How does a small protein hold on to a surface where exposed hydrophobic side chains lie among charged groups and open stretches of backbone? That is the problem posed by this site on proteasome subunit beta from Xanthomonadaceae, approached here with a 92-residue minibinder. All structures and binding changes below are computed, not measured.

Target sequence: MTTLAFDGRLVAIDSQVTAGDLRYEEEKFYRTTDTTGRDLVVFGAGTTSHIQRAVRELSEGFDELTKGEYTILVVGLRDNPVAFYHDGLPLDLRRDFLVAGSGGAIALAAMKAGHNATEAVLMACSTDLYSGPPVQTYDTFNKRFLRKRT

Starting binder, the first lead: QFFLYENYTDEDALESLKKLEAKIKPRKSMYLAYRIQQSKKKISKEVLKRALKLLKSEKVYKYLTNPEQEDPDLEEINKNFIKFLKKRIKQQ

Computed backbone of the complex, before any changes:
């Protein structure tokens, strides 16, 4: 379970993995390079094996991703284009805010109330049982990760 | 591979400008400038000038200088968007 949010500048994601009665911290994004040499970061919510397959397909230059139980946000580290895939399908993202995962509705409401993506995911972590700190944030304007937030 | 803002059109920017000129929202004004910067489509001189006016507005200035806003980079980011827009206007 995950909270992923994009506010038009910041990509924010939680770090909690839940397995039965256990919780632990993991990074919920993947670094890869596509066939043109573009360095990518992939932020994912959904079934881990489906997300990992999608990361491989992106790295191998697939025009179409395999269908699955996932939502991913793809960021180019040097060029900072953003691509959004749901269930393997690219979506046209002329929307102000994008969210995914168990805490997505909480994060969306927070961003509509004026919070940035980092603050929105922090608020989701305080309420959604399956989301938890730290919140990791990528700044698409400055092309860097920000300091983790707890 | 399709990435979002490469296909951001002059008409998309005009739609955003109409909303932002009616009620200036500082972060969304900066996001407009970012989308224009990322676009590979032609953006008209009119749109560039109106976007520049938004970024130079008093409301954006007050937002950037608000002691409660915690992003240390926003003033430099806004300055760079202004510089980009000015350069693009002169080149057309």
């Amino acid at each position: 379970m995950t909270t992923l949010a994009f506010d038009g500048r910041l990509v924010a994601i939680d770090s909690q993995v839940t397995a039965g009665d256990l919780r632990y911290e993991e990074e919920k994004f993947y670094r890869t390079t596509d066939t043109t040499g573009r360095d990518l970061v992939v932020f994912g919510a959904g079934t881990t094996s489906h997300i990992q397959r999608a990361v491989r397909e992106l790295s191998e230059g697939f025009d179409e991703l395999t269908k699955g139980e996932y939502t991913i946000l793809v960021v180019g580290l040097r060029d900072n284009p953003v691509a959004f895939y749901h269930d393997g399908l690219p979506l046209d993202l002329r929307r102000d805010f994008l969210v995914a995962g168990s805490g997505g509705a909480i994060a969306l409401a927070a961003m509509k109330a004026g919070h940035n993506a980092t603050e929105a995911v922090l608020m989701a972590c305080s309420t959604d049982l399956y989301s938890g700190p730290p919140v990791q944030t990528y700044d698409t304007f400055n092309k860097r990760f920000l300091r983790k937030r707890t | 591979q399709f990435f979002l803002y490469e296909n951001y059109t002059d008409e998309d920017a005009l739609e955003s400008l109409k909303k932002l000129e009616a009620k200036i929202k500082p972060r969304k004004s900066m996001y407009l400038a970012y989308r224009i910067q990322q676009s590979k489509k032609k953006i008209s001189k009119e749109v560039l000038k109106r976007a520049l006016k938004l970024l130079k507005s008093e409301k954006v200035y007050k937002y950037l200088t608000n002691p409660e806003q915690e992003d240390p980079d926003l003033e430099e980011i806004n300055k760079n968007f202004i510089k980009f827009l000015k350069k693009r206007i002169k080149q057309q």

What is the expected effect of Y5R with R27M, when binder Y5 grazes target F6, G8 and L93, and binder R27 hydrogen-bonds to the backbone of target G114?

The pair is expected to diminish binding and is dropped. The candidate cannot be placed reliably. Methionine cannot make arginine's hydrogen bond, but either substitution could be responsible.

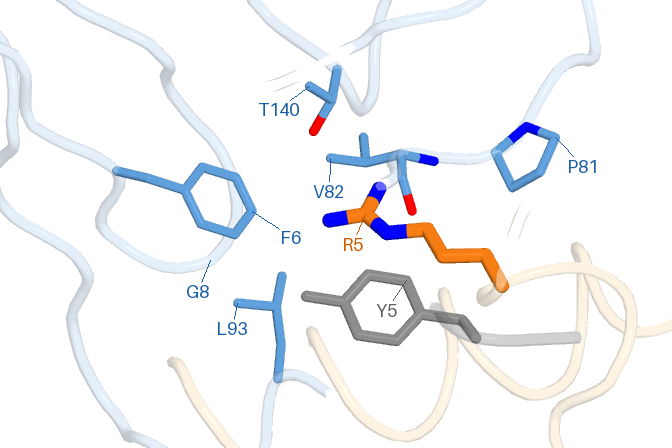
Y5R near target F6, G8 and L93, with the old side chain gray, the new one orange and target residues blue. The close-ups each come from a single predicted structure, whose polar contacts are dashed; some don't hold up in repeat predictions, and the text doesn't count them.

Binder Y31 rests against target G8, R9 and F141, and binder I77 against F141 and N142. If the current lead acquires Y31R and I77E, which way does binding move?

Downward, the prediction says, so neither is kept. No dependable structure emerges, though putting two charges around the target's F141 ring plausibly spoils hydrophobic packing.

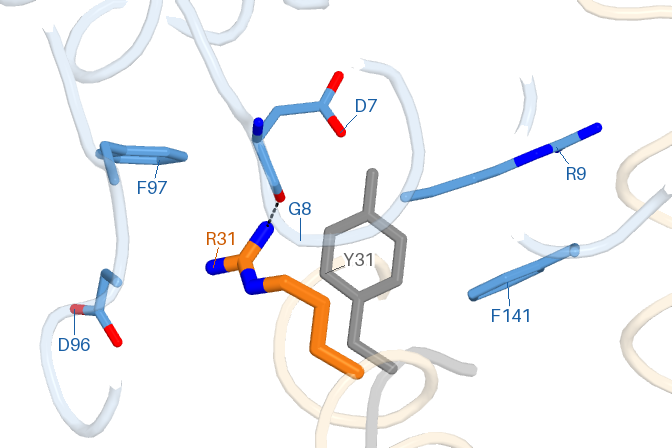
Y31R near target G8, R9 and F141.

Binder F3 packs against target R38, P81, V82 and A83, while binder Q38 brushes target D79 and N80. Would binding suffer with F3D and Q38R?

Yes, predicted binding suffers, and the lead stands. The new contacts are uncertain. Aspartate seems a poor match for a largely nonpolar strand, but its effect is not isolated.

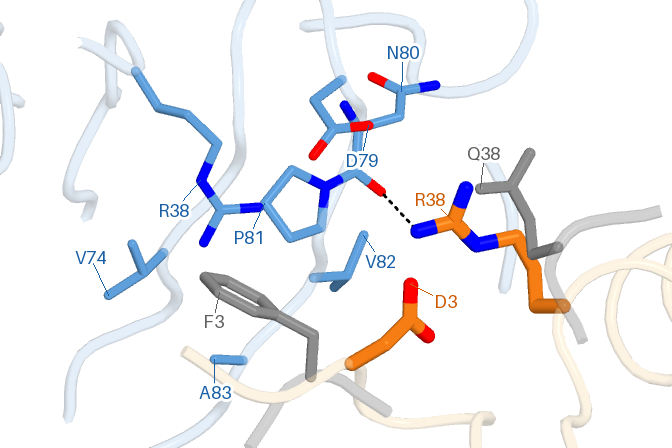
F3D and Q38R near target R38 and D79 through A83.

What should Q38I with D71L do, given binder Q38's light contacts and binder D71's salt bridge to target R9, close to the like-charged target D139?

They are expected to have essentially no effect and are not retained. Binder I38 skims target P81, L71 meets target L10, and Y31 and Y34 gain contacts with target D7 and T140, respectively. These gains may offset the lost bridge.

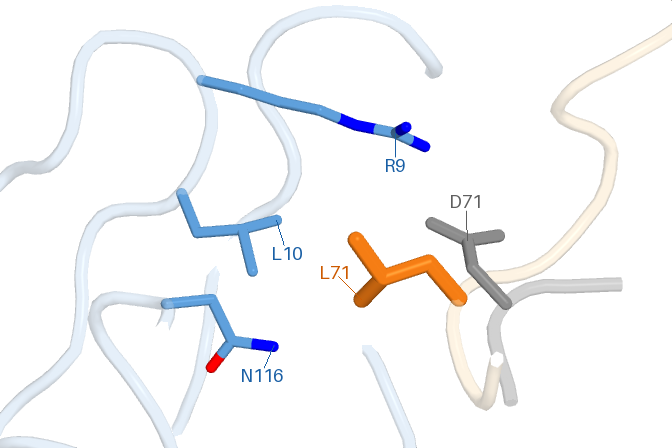
D71L near target R9, L10 and N116.

Where does binding go if D71N alone replaces that same salt-bridging aspartate?

Most likely down, by the model, and the candidate is set aside without a trustworthy placement. Asparagine presumably gives up the attraction to target R9 without offering leucine's compensating packing.

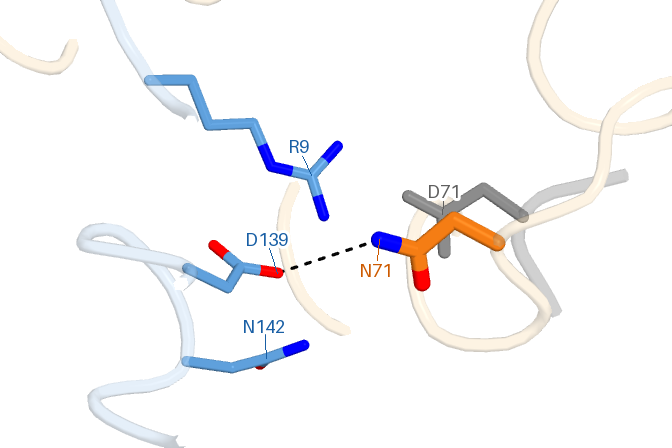
D71N near target R9, D139 and N142.

Binder K28, in the second helix, forms a salt bridge with target D96. Would K28Q hurt binding?

No, modelled binding improves, and this candidate becomes the current lead. Q28 lies against target F97, and binder R27 adds contacts with target H115 and N116, although binder F3 and D73 lose some packing. A neutral amide may fit better beside F97, while an exposed salt bridge is often worth little.

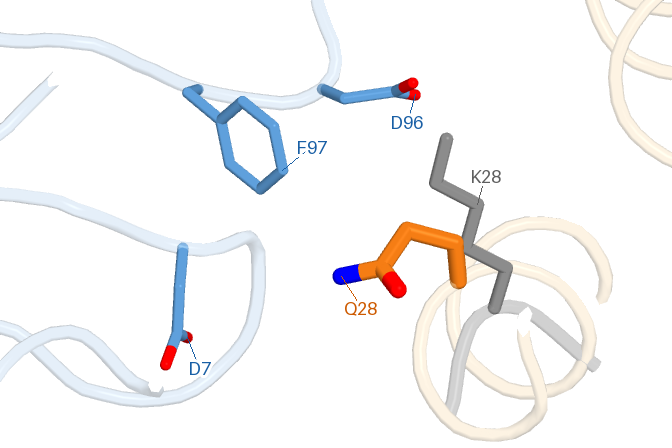
K28Q near target D7, D96 and F97.

What is expected of I77G, in the binder's fifth helix, where isoleucine leans on target F141?

It is expected to diminish binding greatly and is discarded. No reliable complex results, but glycine removes the packing side chain and may also loosen the helix.

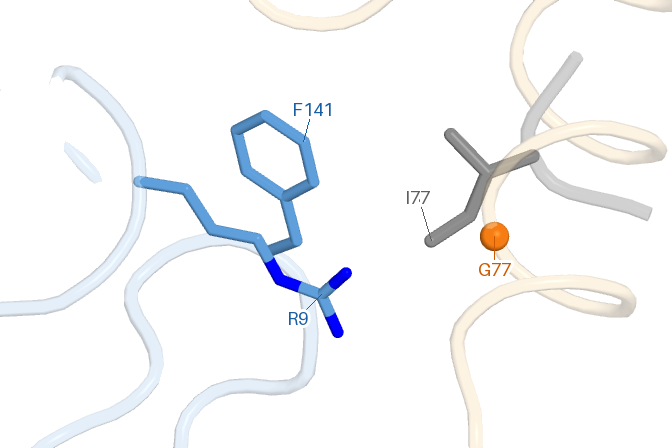
I77G near target R9 and F141.

Binder F2, in the opening loop, only skims target P81, V82, A83 and Y85. Which direction does binding take with F2L?

Sharply downward in the prediction, so F2 stays. The candidate's position is uncertain, and the ring's faint contacts do not explain so large a loss.

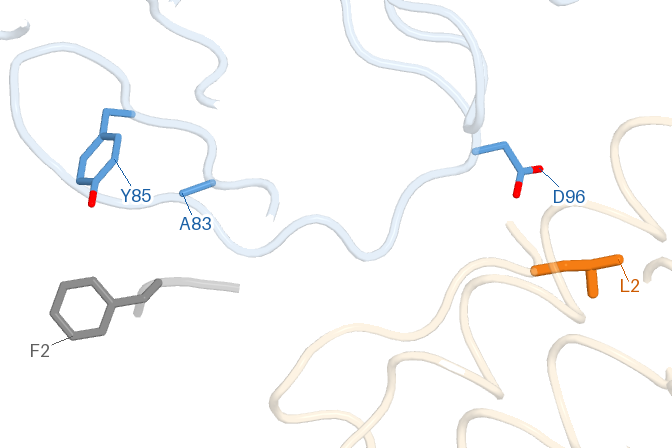
F2L, overlaid on the earlier design's pose, near target A83, Y85 and D96.

Would binding suffer if F2L, at that same lightly touching position, came with Q28Y, replacing the glutamine against target F97?

Yes, computed binding falls below the current lead's, and both are dropped. L2 grazes target A83 and P90, while Y28 keeps the F97 contact and hydrogen-bonds to the target's M111 backbone. The loss is milder than with F2L alone, suggesting partial compensation by tyrosine.

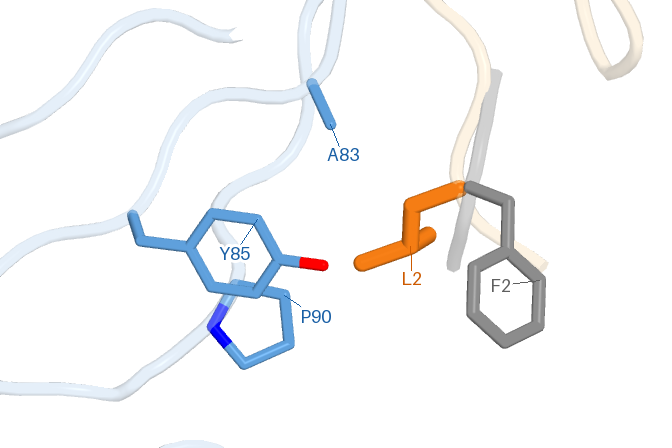
F2L near target A83, Y85 and P90.

Binder L4 touches target F6, V82 and L93 and shares a backbone hydrogen bond with V82, whereas binder Y61 has no lasting contact. What is the expected effect of L4N with Y61K?

They are expected to enhance binding, and both join the current lead. N4 sits against target P81, and K61 makes no persistent contact. These sparser contacts do not explain the gain, and neither substitution can take sole credit.

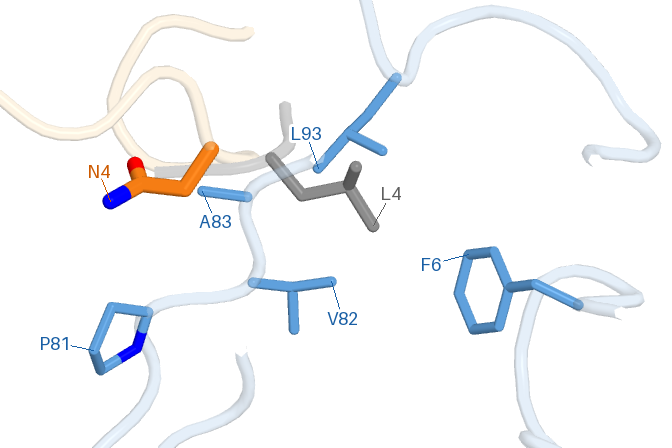
L4N near target F6, P81, V82 and L93.

Binder Y34 presses on target F141, and binder I77 now just brushes target R9 and F141. Which way would Y34V with I77Q move binding?

Far downward, as modelled, so the lead is unchanged. There is no convincing bound structure. A shorter side chain at one position and a polar one at the other may leave F141 poorly covered.

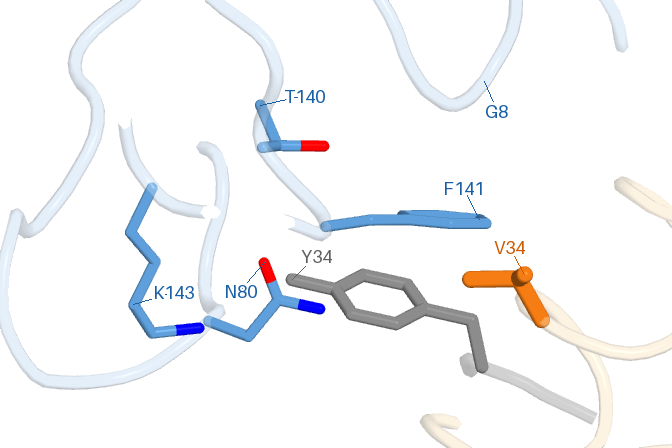
Y34V near target N80, T140 and F141.

Binder D12 forms a salt bridge with target R94, and binder Q38 now hydrogen-bonds to target N80. Would D12L with Q38D harm binding?

Yes, predicted binding weakens, and the pair is left behind. Neither new residue holds a contact, and the binder shifts. Its R35 reaches the target's G8 backbone, but its F2 and F81 lose packing. The two polar links may help set the binder's orientation.

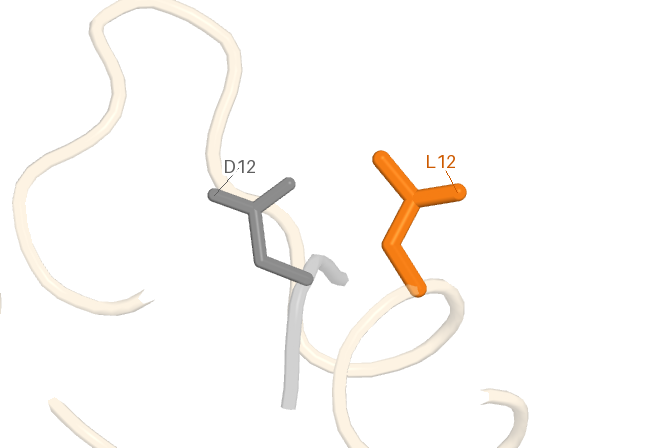
D12L, with the old binder overlaid on the new pose.

What should follow from R27K, where the binder's arginine hydrogen-bonds to the backbone of target G114?

Binding is expected to diminish greatly, so arginine stays. K27 finds no stable partner, binder D71 trades target N116 for R9, and binder F2 leaves target R38. Charge alone appears insufficient, and arginine's reach and multiple donors probably matter.

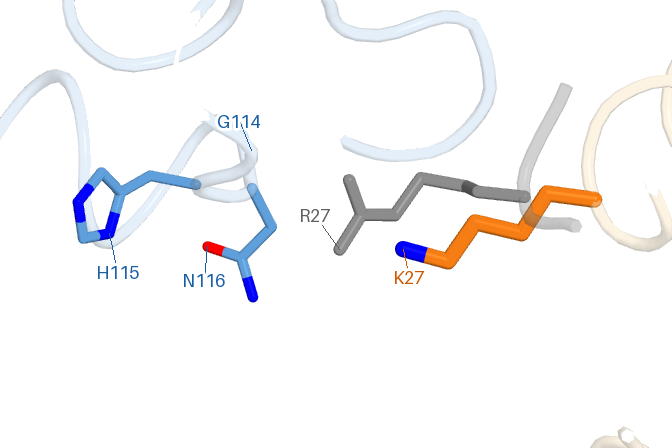
R27K near target G114, H115 and N116.

Binder E68 has no regular target contact, and I77 lightly touches target R9 and F141. If the current lead takes E68N and I77F, where does binding move?

Upward, the model says, and both are carried forward. F77 settles against target F141 and N142, N68 remains free, and binder E70 gains packing with target N116. The larger ring plausibly fills space beside F141, though E68N may contribute.

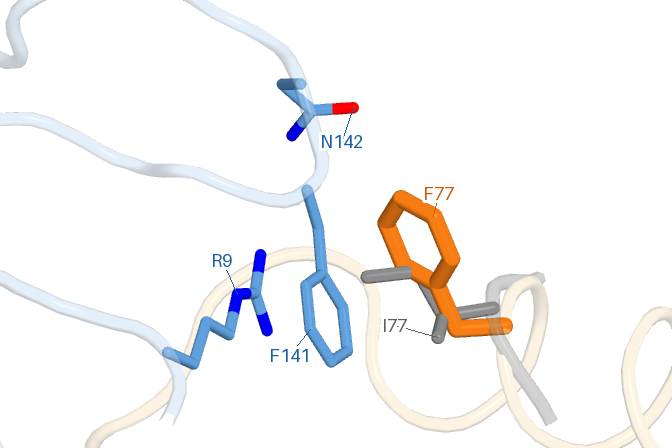
I77F near target R9, F141 and N142.

Would binding suffer from N7D, at a binder loop position with no consistent target contact?

No, predicted binding holds steady, and the lead keeps N7. The aspartate also finds no partner, which probably explains the tolerance, although binder F3 picks up contact with target R94.

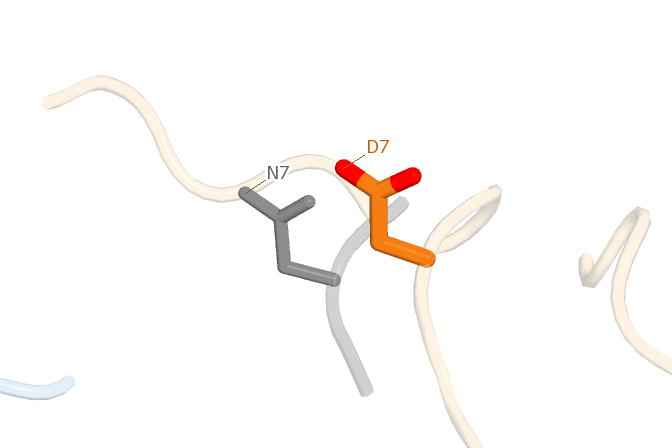
N7D in the binder.

Binder N78 makes no sustained contact, while binder F81 rests on target F141. What is the expected effect of N78R with F81Y?

They are expected to diminish binding greatly, and neither is adopted. R78 stays free and Y81 still meets F141. Binder R27 and Q28 gain contacts, but Y34 loses its hydrogen bond to target N80, and E70 its hold on target H115. The added hydroxyl or charge may disturb the fit indirectly.

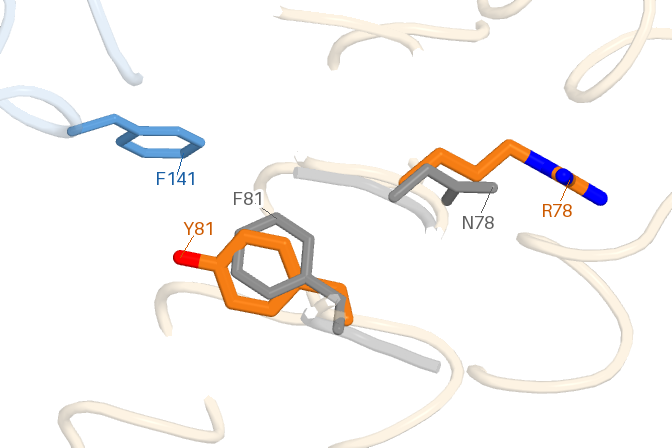
F81Y and N78R with target F141.

The best design overall carries L4N, K28Q, Y61K, E68N and I77F. It is predicted to bind far better than the start, with a confidently modelled interface.

Final binder: QFFNYENYTDEDALESLKKLEAKIKPRQSMYLAYRIQQSKKKISKEVLKRALKLLKSEKVKKYLTNPNQEDPDLEEFNKNFIKFLKKRIKQQ

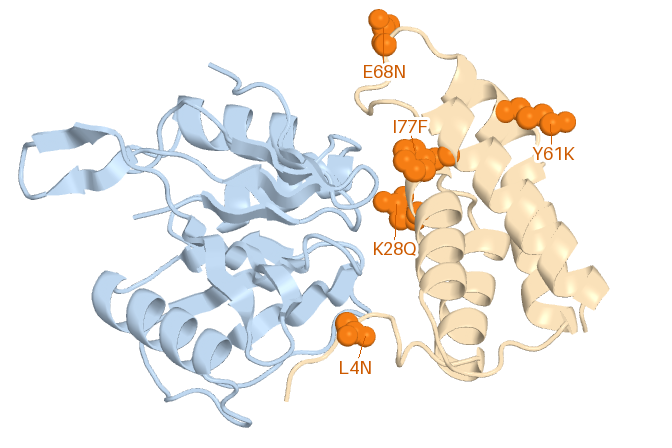
The final complex, with the target pale blue, the binder pale orange and side chains that differ from the start as orange spheres.

What, then, does this target want from a binder?

The predictions favor an aromatic cluster around target F141, made of binder Y31, Y34, F77 and F81. Candidates that put small, polar or charged residues there fare worse, though most carry a second substitution. Binder F2 and F3 supply rings along the target strand around P81 and A83, with F3 hydrogen-bonding backbone to backbone. Leucine is a poor replacement for F2, while asparagine is accommodated at position 4.

Around these patches, the predictions favor arginine over lysine at binder position 27, for the target's G114 backbone, and glutamine over lysine at 28. They support keeping binder D12 opposite target R94 and avoiding asparagine at 71. Binder E70 and D73 also engage target H115 and R144, respectively, although neither is varied. Above all, they caution against assuming that a similar side chain will serve as well.